Substitutions in a minibinder designed against ribosomal protein uL11

A helical methionine, close to a proline-rich stretch, marked the binding site on the target, large ribosomal subunit protein uL11. All structures were modelled, and every binding outcome was a prediction from the modelled interface, not a measurement.

Target sequence: MAAKKVVKQIKLQVEAGKANPAPPVGPALGQAGLNIMEFCKQFNERSKNQMGLKLPVVITVYSDRSFTFVTKSPPAALLVMKALGLQGGSATPHTVKVGTIKRAQLEEIAKTKMEDLNANDMDAAVKIIAGTCRSMGVNVE

Starting 88-residue binder: EELFSEELIERMAERARERLGEKAAEIVKKYMEKMKYPENVEKVEKEPPESEKEEEIFYIFKYQTPENFEGPEDYIENIVENVKEVLQ

Backbone model:
């Protein structure tokens, strides 16, 4: 059985591929006595395929000052807005549309969200994302 | 009150020199001396950094202070490992 015990968890939002010792990463990790640059290097490597997105990160701090972390997918609405260059959805989604998303874009978003959706296949994941698009005023092709 | 004693600065510079070389020691000493007093930290932050790497070193010193560690050796080793990751 592992000897380490969880001391605390640090929850942050960090831009993919751009973690550095500046806020918010530096203050949070520095107070915990972690190797700030080791985290930045690992996070940037894992997140380089998601550049341009802010990712939720949960860092688990252990009693020996080691750490692990997991990244969560951004909310589906943010991924849709990113793909279409939007600042927000429609206040009246049934009447005012703010954009149109293509099937290929939906599949890309679904792949990103697969782990968080707990979906067993791509078709199920795509349908979930498509529903989000419709509720925010984005047409689905 | 000073953030870094003169003794700590010299020990840090020597350790950085041993592990990472003379240039790393110079950078470490430069920033520890610039930031020795808390009132100078904001001034240093407003200065244009000489490089992205030196900006990262500034933030490492800003957010990791000796009081957060179990003694000067623990602090020194932590900082040197961080600086190693910046400079590689």
């Amino acid at each position: 059985m592992a000897a380490k015990k969880v001391v605390k968890q640090i929850k942050l939002q960090v831009e993919a591929g751009k973690a550095n010792p500046a806020p918010p990463v530096g203050p949070a990790l520095g107070q915990a006595g972690l190797n700030i640059m080791e985290f930045c290097k690992q996070f940037n490597e894992r997140s380089k395929n998601q550049m341009g997105l802010k990712l939720p990160v949960v860092i688990t701090v252990y009693s020996d000052r080691s750490f692990t972390f997991v990244t969560k997918s951004p909310p589906a609405a943010l991924l849709v807005m990113k793909a279409l260059g939007l600042q927000g959805g429609s206040a009246t989604p049934h009447t005012v549309k703010v954009g149109t998303i293509k099937r290929a874009q939906l599949e890309e978003i679904a792949k990103t969200k697969m782990e968080d959706l707990n979906a067993n296949d791509m078709d199920a994941a795509v349908k979930i994302i498509a529903g989000t698009c419709r509720s925010m005023g984005v047409n689905v092709e | 009150e000073e953030l870094f004693s003169e003794e700590l600065i010299e020990r840090m510079a020597e350790r950085a020199r041993e592990r990472l070389g003379e240039k790393a020691a110079e950078i470490v000493k430069k920033y520890m001396e610039k930031m020795k007093y808390p009132e100078n930290v904001e001034k240093v932050e407003k200065e244009p950094p000489e490089s992205e790497k030196e900006e990262e070193i500034f933030y490492i010193f800003k957010y990791q202070t000796p009081e957060n560690f179990e003694g000067p050796e623990d602090y020194i080793e932590n900082i040197v490992e961080n600086v190693k990751e910046v400079l590689q």

The binder's fourth helix lay against target Pro21, Pro23 and Pro27, its fifth helix against Met37, and the connecting loop near Gly30 and Gly33. Each variant was compared with the working design, the best found up to that point. Below, substituted residues belong to the binder and their contact partners to the target.

The first variant, Glu56→Arg/Glu70→Gly, changed a helix residue resting on Pro21 and a loop residue grazing Arg65. Predicted affinity was maintained, and the working design was kept. Both contacts persisted, suggesting that neither depended on a negative charge.

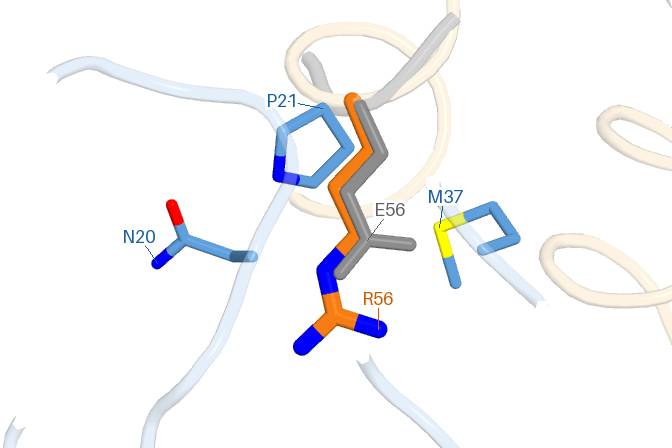
Glu56→Arg near target Asn20, Pro21 and Met37, with the old side chain gray, the new one orange and target residues blue. Here and below, any dashes link polar atoms that lie close in one sampled model; the text follows the consensus of the predictions, so the two can differ.

Glu56→Ile/Tyr63→Phe altered the same Pro21 contact and a tyrosine lying across Pro23, Gly26 and Pro27. With these in place, modelled binding was weaker, and the pair was dropped. Both new residues kept the old partners, so the contacts did not explain the loss.

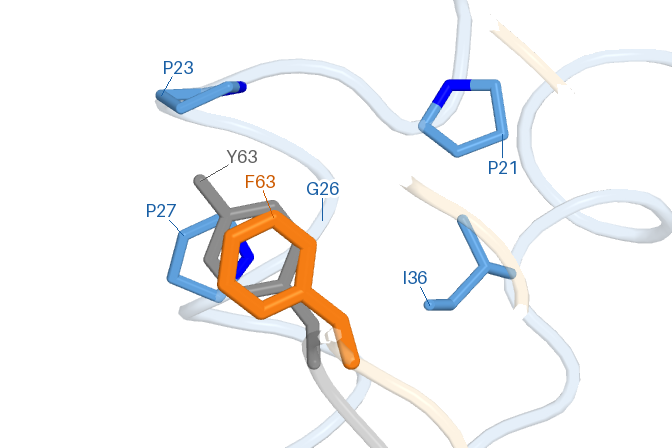
Tyr63→Phe near target Pro21, Pro23, Gly26, Pro27 and Ile36.

Glu56→Gln/Phe69→Gln combined another change beside Pro21 with replacement of the loop ring that covered Gly33. Predicted binding held, and the working design stayed. Gln56 also reached Asn20, Gln69 only brushed Gly33 and Arg65, and binder Asp74 lost its salt bridge to Arg65. Either those losses mattered little or the added contact offset them.

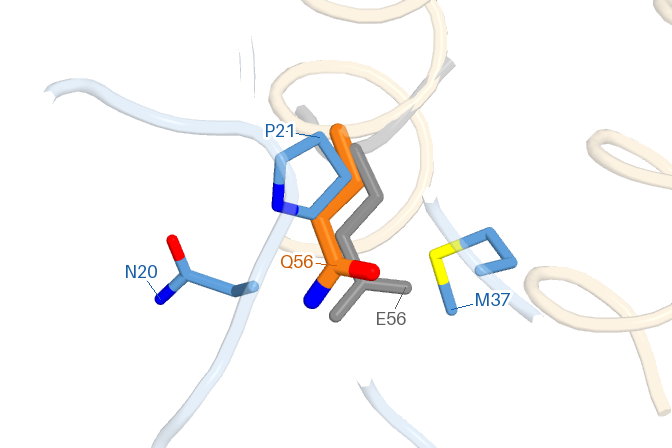
Glu56→Gln near target Asn20, Pro21 and Met37.

In Ile60→Arg/Glu70→Asp/Glu81→Gln, the isoleucine had spanned Pro21 and Met37, while the glutamates had lightly touched Arg65 and Asn35, respectively. The set produced a large loss in computed binding and was discarded. No reliable complex emerged. A charge between two nonpolar partners was a plausible cause, although it was not tested alone.

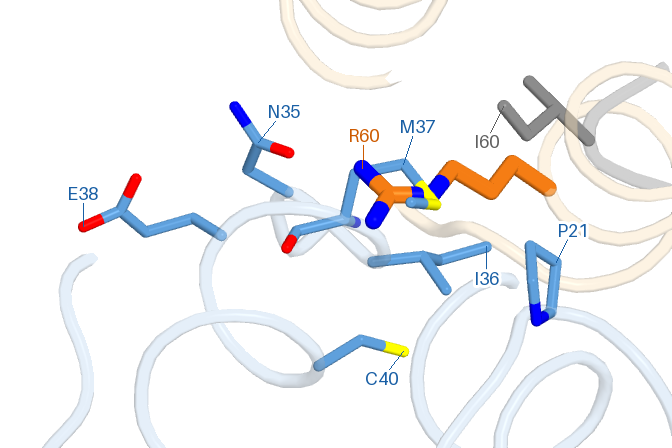
Ile60→Arg, overlaid on the earlier pose, near target Pro21, Asn35, Ile36, Met37, Glu38 and Cys40.

Tyr63→Asp/Phe69→Thr replaced the rings lying on the Pro23–Pro27 patch and on Gly33. Predicted affinity worsened sharply, and the variant was set aside without a dependable pose. Prolines and glycines offer surfaces well suited to aromatic rings, which a short, charged aspartate would probably cover poorly.

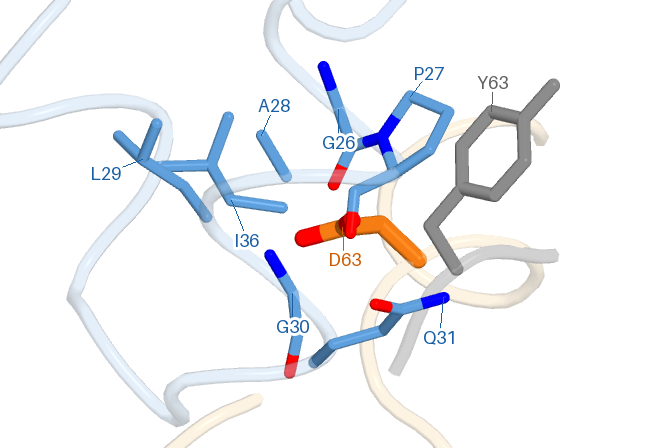
Tyr63→Asp, overlaid on the earlier pose, near target Gly26 through Gln31 and Ile36.

In Gln64→Tyr/Gly71→Asp/Asp74→Glu, the glutamine had touched Gly30 and Ile36 and hydrogen-bonded to the Leu34 backbone. The glycine had no regular partner, and the aspartate had paired with Arg65. Modelled binding was far weaker, and the set was rejected. The binder could not be placed with confidence; a ring may have crowded position 64, or the loop may have needed glycine's flexibility.

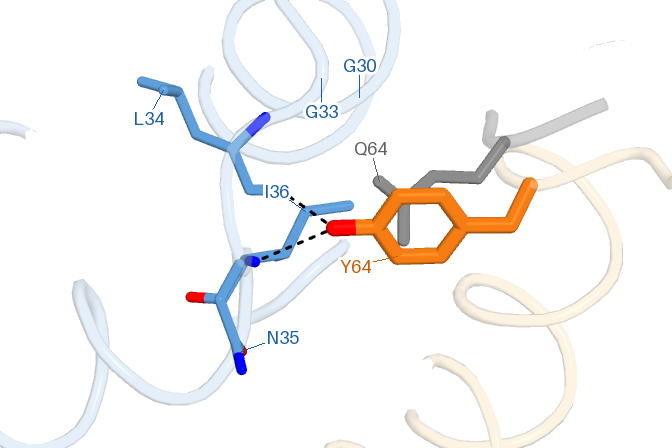
Gln64→Tyr near target Gly30, Gly33, Leu34, Asn35 and Ile36.

Gln64→Glu/Asn68→Leu/Asn82→Lys changed that glutamine, a loop residue skimming Gly30 and Gln31, and a fifth-helix asparagine. The latter had lain against Asn35 and Met37 and hydrogen-bonded to the backbone of Ile36 and Met37. Predicted binding worsened greatly, and the variant was dropped. Its pose was uncertain, possibly because charged groups had replaced neutral amides facing the target backbone.

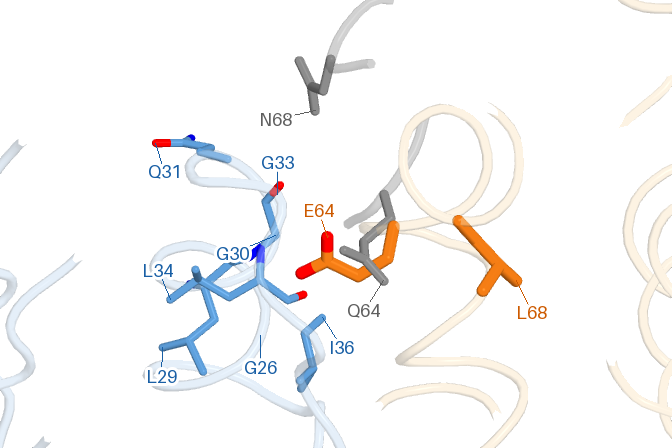
Gln64→Glu/Asn68→Leu, overlaid on the earlier pose, near target Gly26, Leu29, Gly30, Gln31, Gly33, Leu34 and Ile36.

Glu56→Asn/Asn68→Val revisited the Pro21 contact and the loop residue near Gly30 and Gln31. The pair produced a gain in computed binding and entered the working design. Asn56 stayed on Pro21, while Val68 extended its light contacts to Gly33 and Arg65. A slightly closer loop fit may have helped, but the two effects could not be separated.

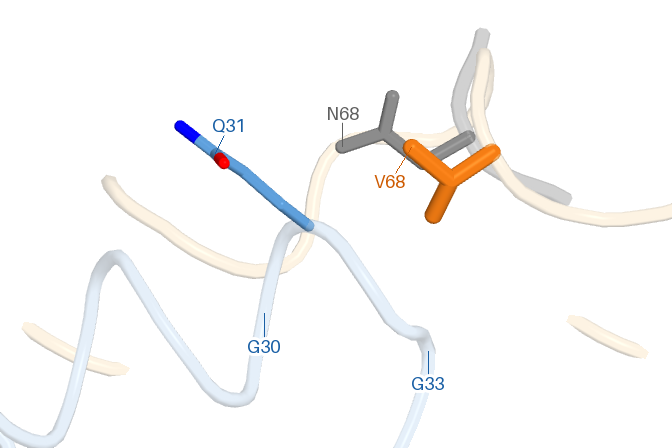
Asn68→Val near target Gly30, Gln31 and Gly33.

Tyr63→His/Glu70→Leu replaced the ring on the proline patch and the glutamate grazing Arg65. Predicted affinity worsened, and neither change was kept. His63 retained Gly26 and Pro27 but lost Pro23, which binder Tyr59 now touched, and Leu70 had no regular partner. The smaller, more polar ring probably covered the patch less well.

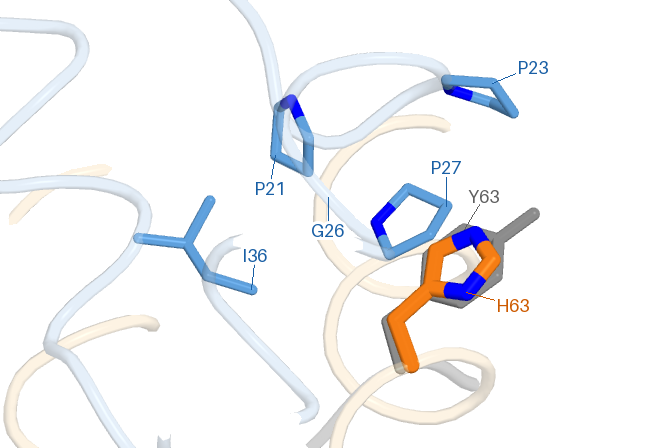
Tyr63→His near target Pro21, Pro23, Gly26, Pro27 and Ile36.

In Tyr59→Arg/Glu85→Asp, the tyrosine had rested on Pro21 and Ala22. The glutamate had touched Met37 and formed a salt bridge with Lys41, close to the like-charged Glu38. Modelled binding was much weaker, and the pair was discarded. No credible pose remained, perhaps because ring packing was lost while the shorter acid still faced Glu38 with less reach toward Met37.

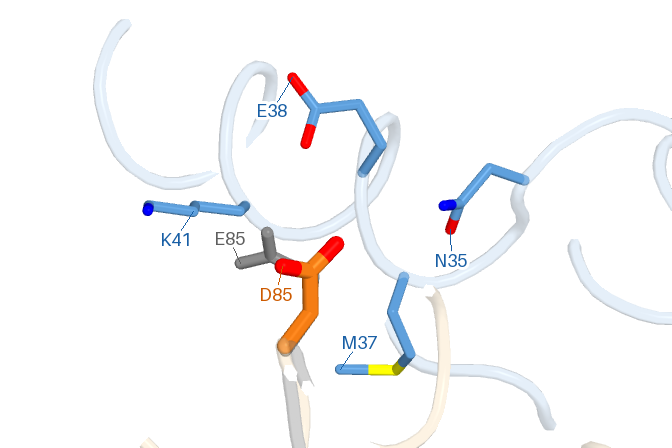
Glu85→Asp, overlaid on the earlier pose, near target Asn35, Met37, Glu38 and Lys41.

Glu81→Tyr/Asn82→Trp/Gln88→Val changed a marginal Asn35 contact, the asparagine bonded to the target backbone, and a terminal residue without a partner. Predicted binding fell steeply, and the set was rejected. The complex was not reliably modelled. Tryptophan probably could not reproduce the close hydrogen bonding of a small amide.

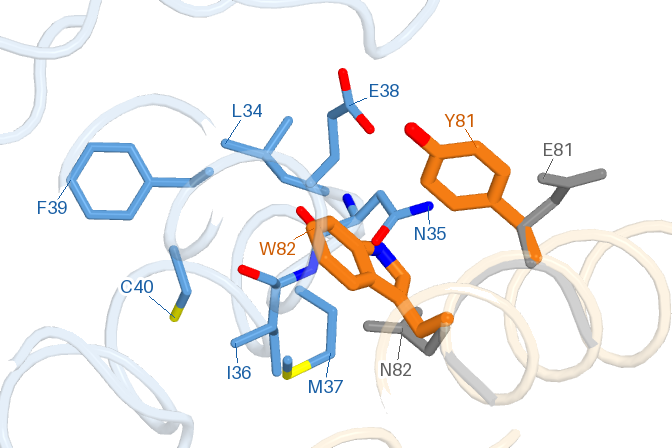
Asn82→Trp/Glu81→Tyr, overlaid on the earlier pose, near target Leu34 through Cys40.

Asp74→Tyr/Asn82→Val replaced the salt-bridge partner of Arg65 and the same asparagine. The pair produced a large loss in computed binding and was dropped. Tyr74 had no steady contact, and Val82 touched only Met37, without backbone hydrogen bonds. Binder Phe69 left Gly33 and Arg65, although binder Tyr59 gained Pro23 and Gln64 bonded to the Ile36 backbone. Loss of the Asn82 hydrogen bonds seemed the likelier cause, since the salt bridge had disappeared earlier without net cost.

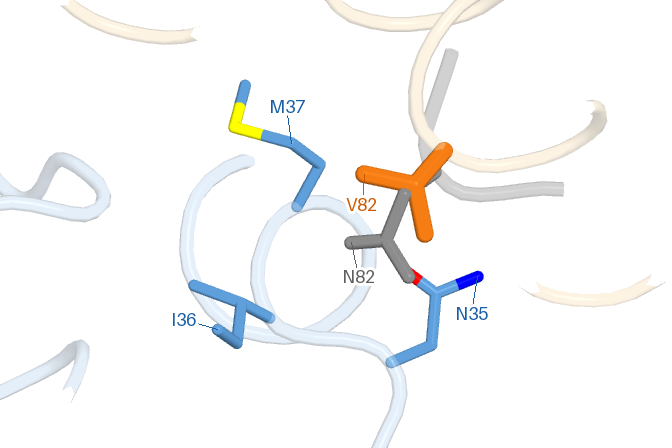
Asn82→Val near target Asn35, Ile36 and Met37.

Gln64→Asn/Asp74→Gly/Glu85→Lys changed the glutamine on Leu34 and Ile36, the aspartate paired with Arg65, and the glutamate near Met37, Glu38 and Lys41. Predicted affinity improved, and all three were carried forward. Asn64 kept only Ile36, and Gly74 had no partner. Lys85 lay on Met37 and Glu38 and formed a salt bridge with the latter. Relief of the repulsion from Glu38 may have outweighed the lost polar contacts.

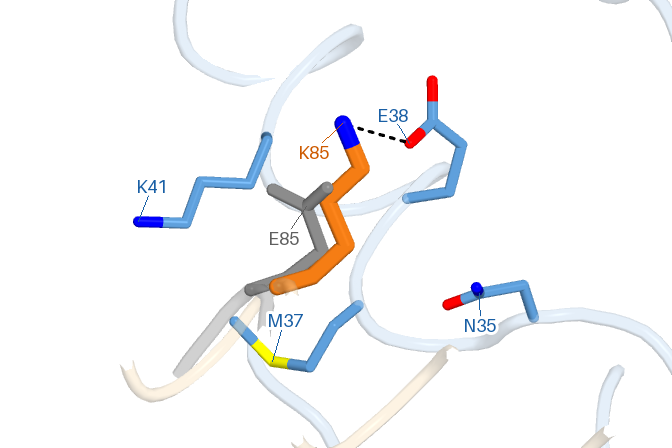
Glu85→Lys near target Asn35, Met37, Glu38 and Lys41.

Phe69→Trp/Val86→Glu altered the ring then lying on Gly33 and Arg65 and a valine against Met37. Modelled binding was far weaker, and the variant was set aside. No trustworthy pose was obtained. A carboxylate would suit the methionine poorly, though the larger ring might also have disturbed the loop.

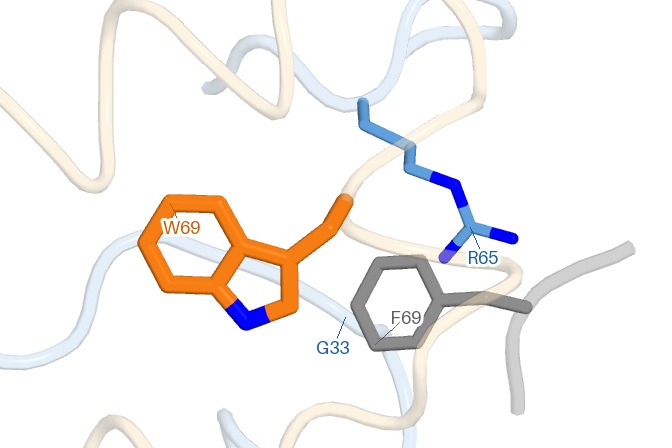
Phe69→Trp, overlaid on the earlier pose, near target Gly33 and Arg65.

Asn64→His/Asn82→Trp replaced one asparagine touching Ile36 and another bonded to the backbone of Ile36 and Met37. Predicted binding worsened markedly, and the pair was discarded. The placement was again uncertain, consistent with too little room for rings beside this stretch of backbone.

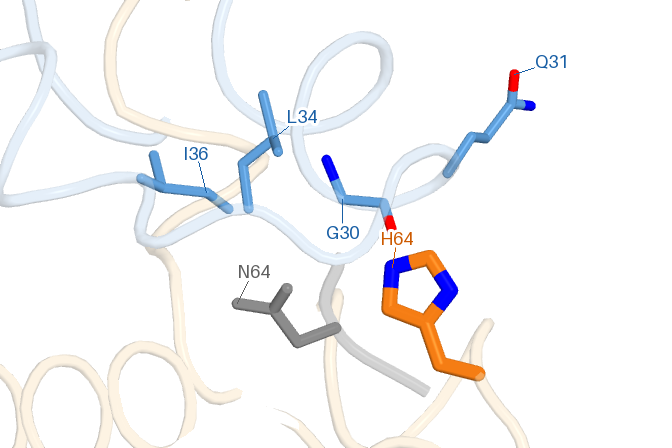
Asn64→His, overlaid on the earlier pose, near target Gly30, Gln31, Leu34 and Ile36.

Gly74→Leu/Lys85→Leu changed a glycine without target contacts and the lysine that touched Met37 and paired with Glu38. The pair produced a gain in computed binding and joined the working design. Leu85 lay against Met37 and Glu38, its backbone hydrogen-bonded to Lys41, and binder Asn82 regained packing on Met37. Nonpolar cover of the methionine thus appeared able to replace a salt bridge. Leu74 had no steady partner but may have stabilized its helix better than glycine.

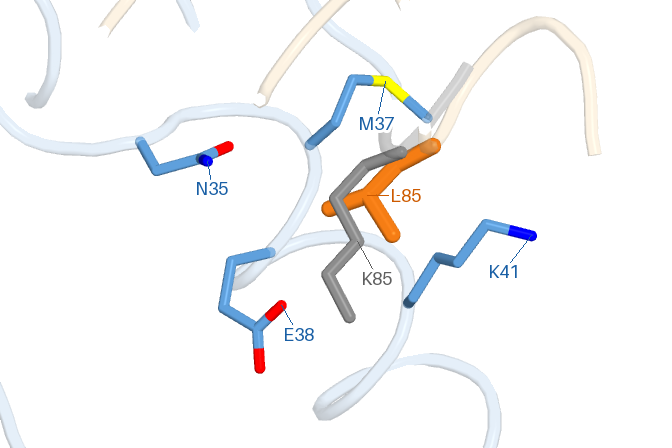
Lys85→Leu near target Asn35, Met37, Glu38 and Lys41.

Glu55→Arg/Tyr63→Phe/Pro72→Asp changed the tyrosine on the proline patch and two residues without regular target contacts. Predicted affinity worsened, and the working design was retained. Phe63 kept the tyrosine's partners and binder Tyr59 gained Pro23, but binder Asn78 lost a hydrogen bond to the Leu34 backbone. Both Phe63 variants had scored lower, hinting at a role for the hydroxyl that the contacts did not reveal.

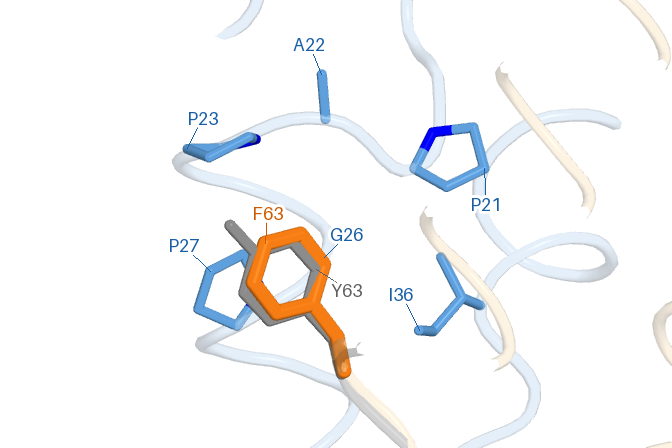
Tyr63→Phe near target Pro21, Ala22, Pro23, Gly26, Pro27 and Ile36.

The best design overall carried Glu56→Asn/Gln64→Asn/Asn68→Val/Asp74→Leu/Glu85→Leu. Its interface was confidently modelled, and it was predicted to bind far better than the starting design.

Final sequence: EELFSEELIERMAERARERLGEKAAEIVKKYMEKMKYPENVEKVEKEPPESEKEENIFYIFKYNTPEVFEGPELYIENIVENVKLVLQ

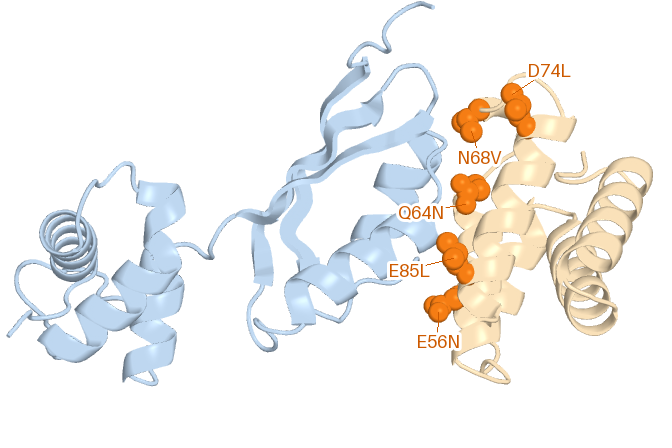
The final complex, with the target pale blue, the binder pale orange and side chains differing from the start shown as orange spheres.

Because substitutions were always combined, the preferences of single positions remained inferences. The predictions favored binder tyrosines at 59 and 63 over the target prolines, and nonpolar Ile60, Leu85 and Val86 around target Met37. They also favored small amides along the target backbone: Asn82 bonded to Ile36 and Met37, Asn78 bonded to Leu34, and Asn64 resting on Ile36. Binder Val68 and Phe69 suited the loop near target Gly33 and Arg65, position 56 tolerated several polar residues, and the salt bridge from position 74 appeared dispensable. The predictions argued against replacing Asn82 or Tyr63, placing rings at 64, introducing charge at 59, 60 or 86, and leaving an acid at 85 beside target Glu38.